Engineer: The target is the divalent-cation tolerance protein CutA from Xanthobacter: MQPRLVYTTFPAREAAEEVARALVEARLVACANILPGMVSIYRWAGQVERADEVVMILKTTSARASDVVEAVRARHPYEVPAILVLPVEGGLAAYLGWIGAEVADEPA

The starting minibinder is: GLSVEEKKELLKKLAKELRELAERFKKEKERTGKDNEELKKQIFAKMREINRIAIQAGVDKEYAPLDKESLQALYGSRRR

Here is the predicted structure of the unmutated complex.
């Protein structure tokens, strides 16, 4: 088992919470952290735009990370949402072990 | 319990019900200018039920019963 973070952003906390609940219940992720107060600056239709959003960080394993990406994408209100897989170089061994214990190896 | 094939058939029925709820939500929002909070709660409950069954049936990766327009109506209209 190698741990992975999945970074993604949402237009509203409620959207992130519903996706997080579904993924935790399915044991695709061990947990989700939702951080309010994020400001996105991005180019759209030739103009630089500003939006208030939330960041969600999902904790999962290398074996399930691609499933997490697709599960988030399918439930995401954006056509091309930010969904990025980040490696975890290291961390508290007990916490990393807990991630591996909570994430199911494959669907039931 | 239900077989994978029986779960897939149940998902089709639930997805139809969800899409009907989403259409009612959009129509009422257009009419009143406000989110109907009770319909919204029913939509979320249905989505959670569908998600649990889809995961149990091994189809959660590709299953997306609401289109992006409906999700945007629920959560706010914006592309990223």

Analyst: Every structure and binding effect here, however believable, is computed rather than measured.

Engineer: What does F44H do in the binder's second helix?

Analyst: Predicted affinity is much higher, and this candidate becomes the parent, the design on which further substitutions are made. The phenylalanine lies against target E14 and E18, while the histidine rests against E18. A smaller, polar ring plausibly suits that acidic patch better. Other contacts change too: binder I55 reaches target E25 and the backbone of binder Y63 hydrogen-bonds to target R75, while binder N51, R52 and K61 lose contacts with target R75, E25 and E70, respectively. The gain may therefore not be purely local.

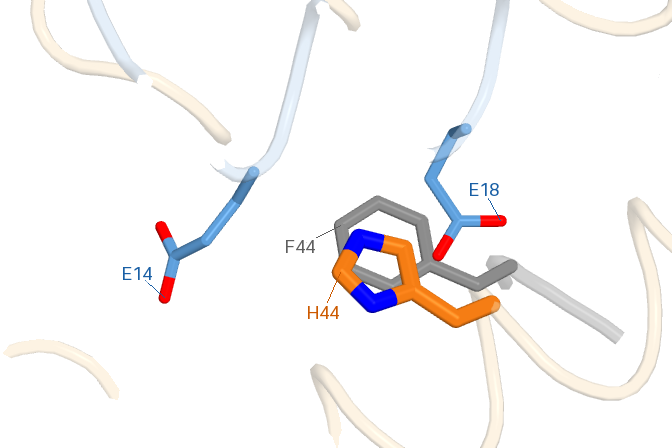
F44H beside target E14 and E18, with the old side chain in gray, the new one in orange and target residues in blue. In every panel, a dashed line is a polar contact in that particular model; the discussion ignores those that don't recur across predictions.

Engineer: What about H44D/R80A?

Analyst: The pair is predicted to be strongly deleterious, so the parent stays. Binder H44 touches target E18, and R80, at the tip of the binder's tail, lies against target Y78. With both replaced, the binder cannot be placed reliably. Aspartate may be repelled by the target's glutamates, and alanine lacks arginine's reach, but their effects cannot be separated.

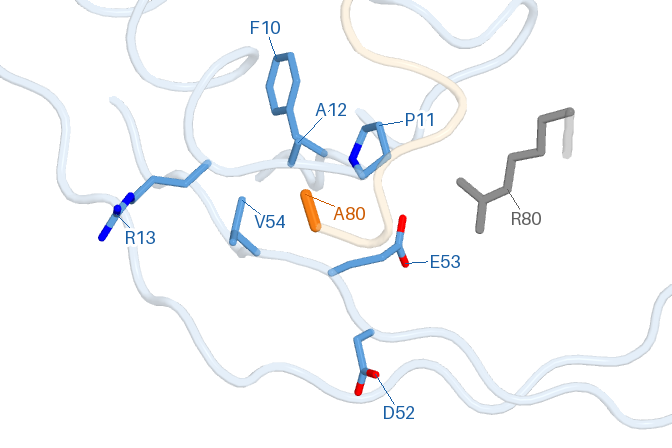
R80A overlaid on the parent's pose, near target P11, R13 and E53.

Engineer: And H44Y/Y75E?

Analyst: Predicted binding is far weaker, with no dependable bound arrangement. Besides the H44 contact, this alters binder Y75, which sits on the third helix against target E14 and A15. Glutamate there would trade a broad ring for a negative charge beside E14, a likely mismatch, though the larger ring at binder position 44 could also contribute.

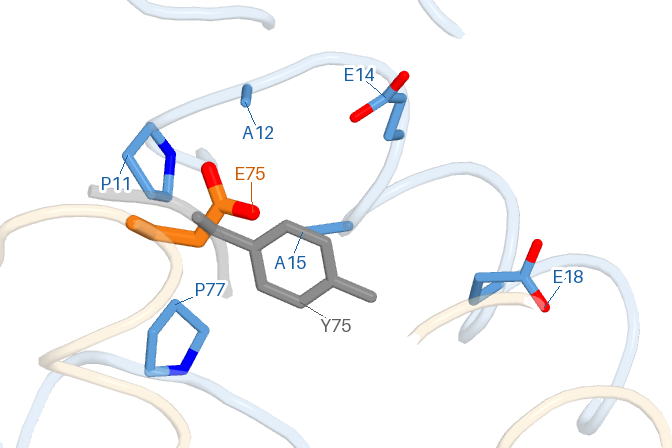
Y75E with target A12, E14, A15 and P77.

Engineer: How does I55D/R79K fare?

Analyst: It is expected to hurt badly. In the parent, I55 on the second helix rests against target E25 and A26, while R79 in the tail touches target Y42 and forms a salt bridge with target E53. The candidate has no trustworthy placement. Lysine keeps the tail's charge, whereas aspartate puts an acid beside target E25, so I55D looks more suspect, although this pair alone cannot establish that.

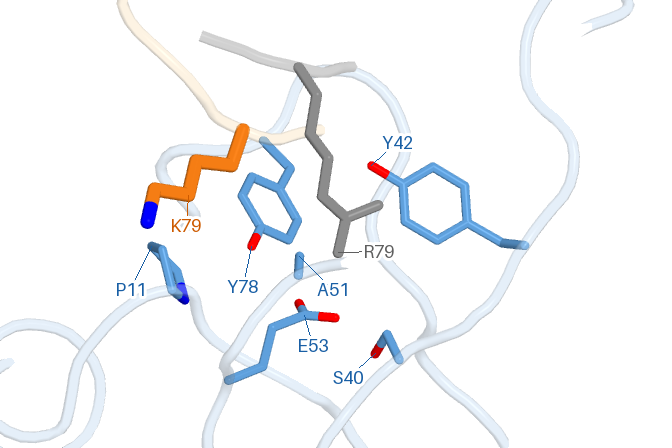
R79K with target Y42, E53 and Y78.

Engineer: What happens with Q72R/R78K?

Analyst: The modelled interaction gets stronger, and both substitutions are carried forward. Binder Q72, on the third helix, lies against target P77 and hydrogen-bonds to its backbone. Arginine preserves those interactions and adds a salt bridge to target E79. Binder position 78 has no consistent target contact before or after. The new charge pair is the likelier explanation, but neither substitution is tested alone.

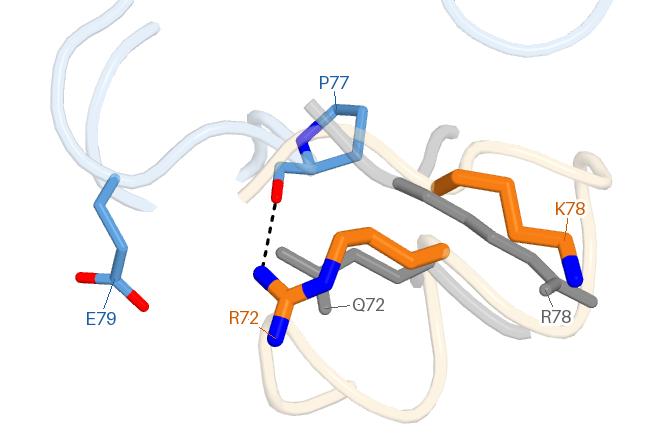
Q72R/R78K with target P77 and E79.

Engineer: What does I55D do by itself?

Analyst: Predicted affinity is much lower than the new parent's. Isoleucine offers a nonpolar surface to target A26 and the side chain of E25, and with aspartate the binder has no well-defined position. Lost packing and repulsion from E25 are reasonable explanations. This substitution could by itself account for the result of I55D/R79K.

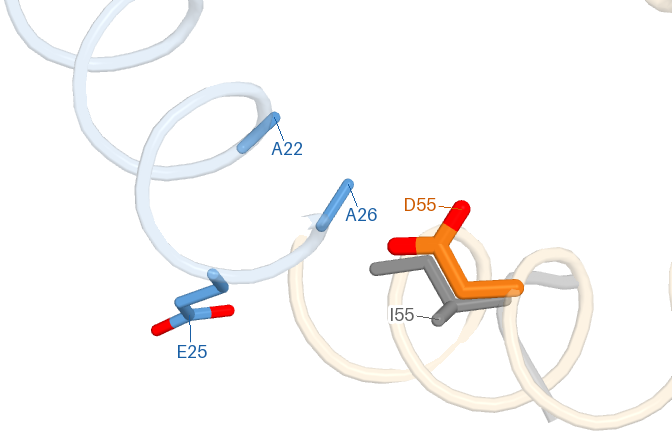
I55D overlaid on the parent's pose, beside target A22, E25 and A26.

Engineer: How about R79I in the tail?

Analyst: The modelled interaction gets far weaker. In this parent, binder R79 leans on target Y78, but the isoleucine candidate gives no reliable complex to inspect. A short, branched, nonpolar side chain may lack the reach or the positive charge that this tail position needs.

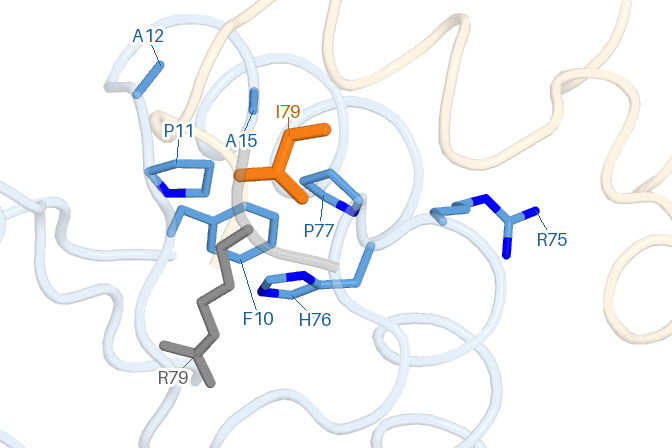
R79I overlaid on the parent's pose, with target P11, A12, H76 and P77.

Engineer: What comes of R52H/Y75N?

Analyst: Predicted binding is much weaker, and the binder's placement becomes uncertain. In the parent, R52 on the second helix forms a salt bridge with target E25, and Y75 covers target E14 and A15. Histidine is shorter than arginine and mostly uncharged, while asparagine offers much less surface than tyrosine. Either loss could matter.

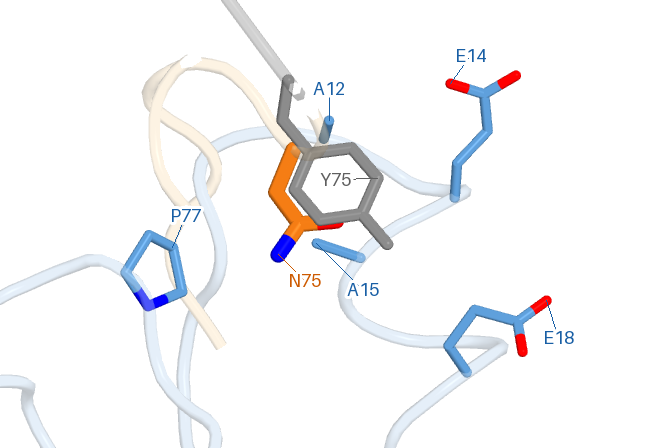
Y75N overlaid on the parent's pose, near target E14, A15 and P77.

Engineer: And A64T/R79V?

Analyst: This candidate is predicted to be highly deleterious. Binder A64, on the third helix, sits against target A74, and binder R79 against target Y78, but no credible arrangement emerges for their replacements. Threonine might crowd a close fit between alanines. Valine resembles the isoleucine already tried at position 79, so it may share that problem, though the blame cannot be assigned.

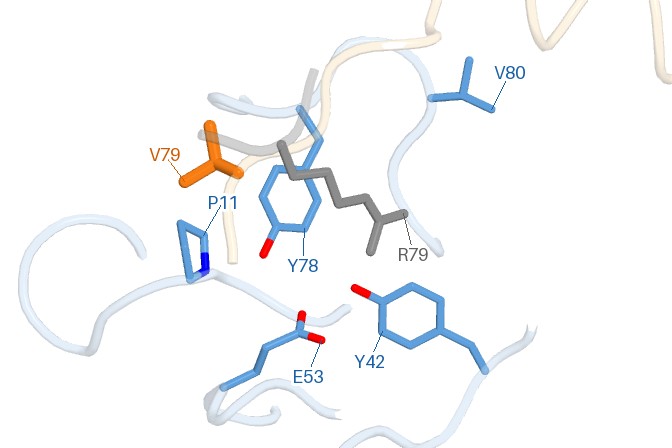
R79V with target Y42, E53, Y78 and V80.

Engineer: What is the effect of Y75K?

Analyst: It is expected to hurt a great deal. Lysine might seem a natural partner for target E14, yet the binder no longer settles into a convincing position. The inference is that the tyrosine's packing over target E14 and A15 supplies something that an opposite charge cannot replace.

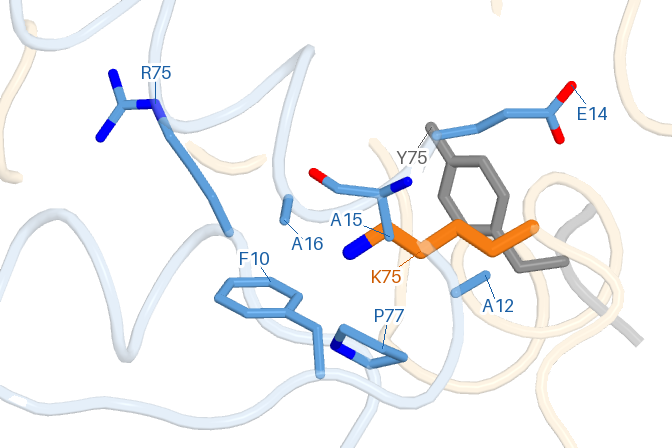
Y75K overlaid on the parent's pose, near target A12, E14, A15 and P77.

Engineer: What does I55Y give?

Analyst: Predicted affinity is far lower. Where binder I55 touches target E25 and A26, the tyrosine keeps A26, loses E25 and extends to target R27 and A108. Reaching new residues need not mean a better fit. The ring may be too bulky for this spot, although the contacts alone do not explain so large a drop.

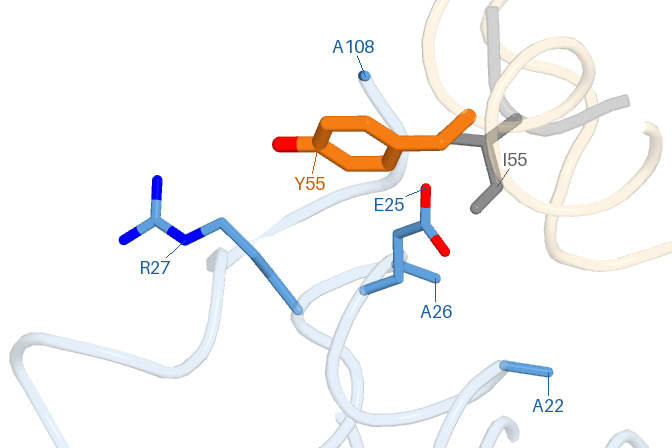
I55Y with target E25, A26, R27 and A108.

Engineer: And Y75L?

Analyst: Predicted binding is much weaker, and no reliable contacts can be assigned to the leucine. It is nonpolar, but apparently cannot stand in for tyrosine against target E14 and A15. Together with Y75K, this suggests that the flat ring, its hydroxyl or both matter.

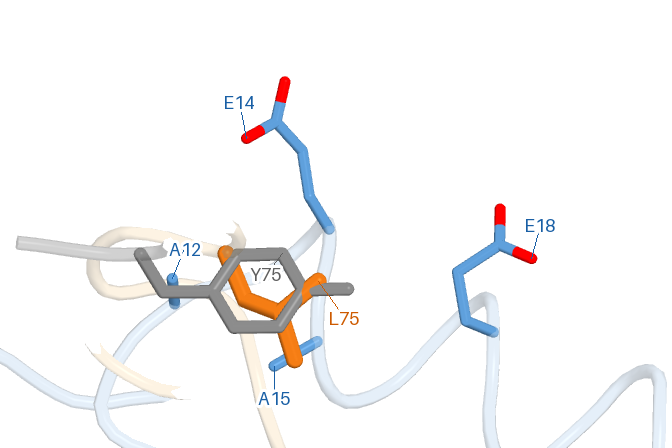
Y75L overlaid on the parent's pose, beside target A12, E14, A15 and E18.

Engineer: How does H44K/K68F turn out?

Analyst: The modelled interaction gets much weaker, leaving the binding geometry unresolved. In the parent, K68 on the third helix hydrogen-bonds to the backbone of target R73, H76 and Y78 and touches target Y78 and E79, despite the like charge of R73 nearby. A phenylalanine side chain cannot donate those bonds. That is a plausible cause, but the binder's H44 ring is also removed from target E18.

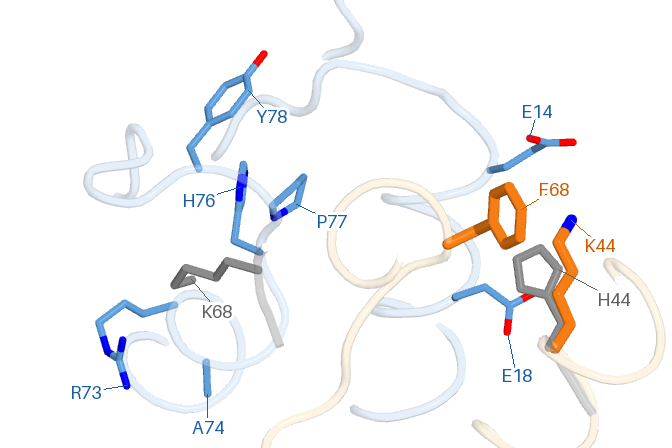
H44K/K68F overlaid on the parent's pose, with target E14, E18, R73, H76 and Y78.

Engineer: What about R79K alone?

Analyst: It is predicted to be about neutral, and the parent keeps its arginine. Lysine retains the contact with target Y78 and also touches target Y42, while binder E37 is no longer close to the like-charged target E14. Since lysine is tolerated and isoleucine is not, a long, positive side chain seems to be what counts. This also points to I55D as the cause of the drop with I55D/R79K.

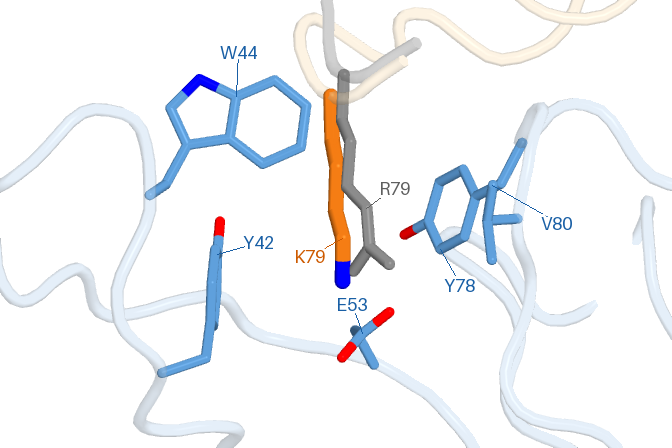
R79K with target Y42, W44, E53 and Y78.

Engineer: What happens with I55L/D67E?

Analyst: Predicted affinity is much higher, making this the new parent. Binder L55 meets target E25 and A26, as isoleucine does. On the binder's third helix, D67 has no persistent partner, whereas the longer glutamate lies against target R75 and forms a salt bridge with it.

The binder also shifts. Its H44 hydrogen-bonds to target E18, its M47 touches E18, and its A64 meets target R75. Binder E37 moves away from target E14, though the salt bridge from binder K40 to E14 is lost, as is the backbone hydrogen bond from binder D60 to R75. Glutamate's extra reach is an appealing explanation, but leucine's shape may also favor the shift, so neither gets sole credit.

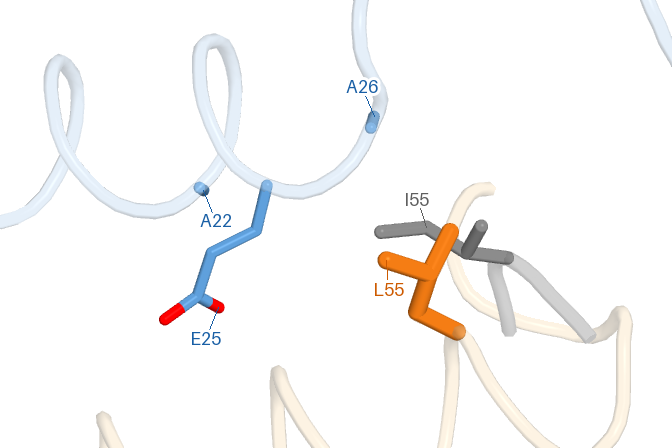
I55L beside target A22, E25 and A26.

Engineer: What does P65T/L71N do?

Analyst: Predicted binding is weaker, and the parent is retained. Both positions are on the binder's third helix. Residue 65 only grazes target A74, whether proline or threonine. Binder L71 spans target A15 and P77, while asparagine keeps P77, loses A15 and hydrogen-bonds to the backbone of target R75. Binder Y75 gains contact with target P11, but target E18 loses its hydrogen bond with binder H44 and its packing with M47, and binder K68 leaves target A74. The new polar bond may not repay the lost packing, although removing the proline could also matter.

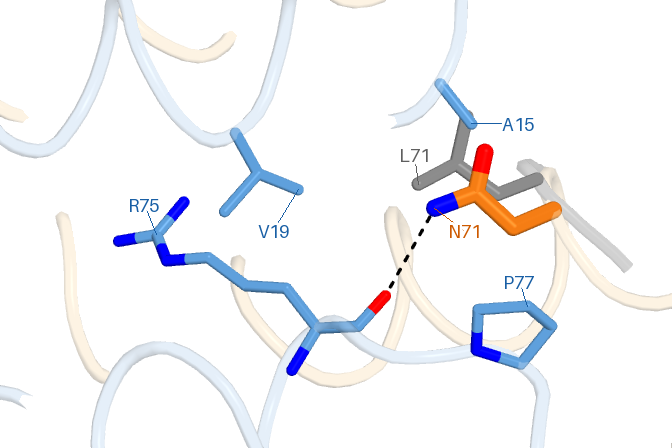
L71N with target A15, V19, R75 and P77.

Engineer: Which design is best overall?

Analyst: The one carrying F44H/I55L/D67E/Q72R/R78K has far stronger predicted binding than the start and a confidently modelled interface. Its sequence is: GLSVEEKKELLKKLAKELRELAERFKKEKERTGKDNEELKKQIHAKMREINRIALQAGVDKEYAPLEKESLRALYGSKRR

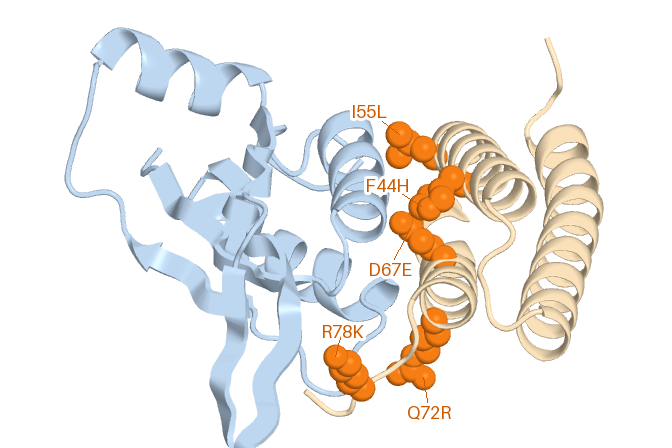
The final complex, with the target in pale blue, the binder in pale orange and side chains that differ from the start as orange spheres.

Engineer: So what does this target want from a binder?

Analyst: On the binder's second helix, the predictions favor histidine at 44, joined by M47 and R48 around target E18, and a medium-sized aliphatic residue at 55 against target E25 and A26.

On the third helix, they favor a small A64 near target A74, glutamate at 67 for target R75, and K68 and R72 donating hydrogen bonds to the target backbone around H76 and P77. Binder L71 and Y75 supply packing around target A15. The tail lies near target Y42, W44 and Y78, with arginine or lysine preferred at binder position 79.

The evidence is clearest at binder positions 44, 55, 75 and 79, which have single substitutions; the rest comes from pairs or contacts alone. The predictions argue against aspartate or a bulky ring at 55, replacing the tyrosine at 75, and a short, branched residue at 79.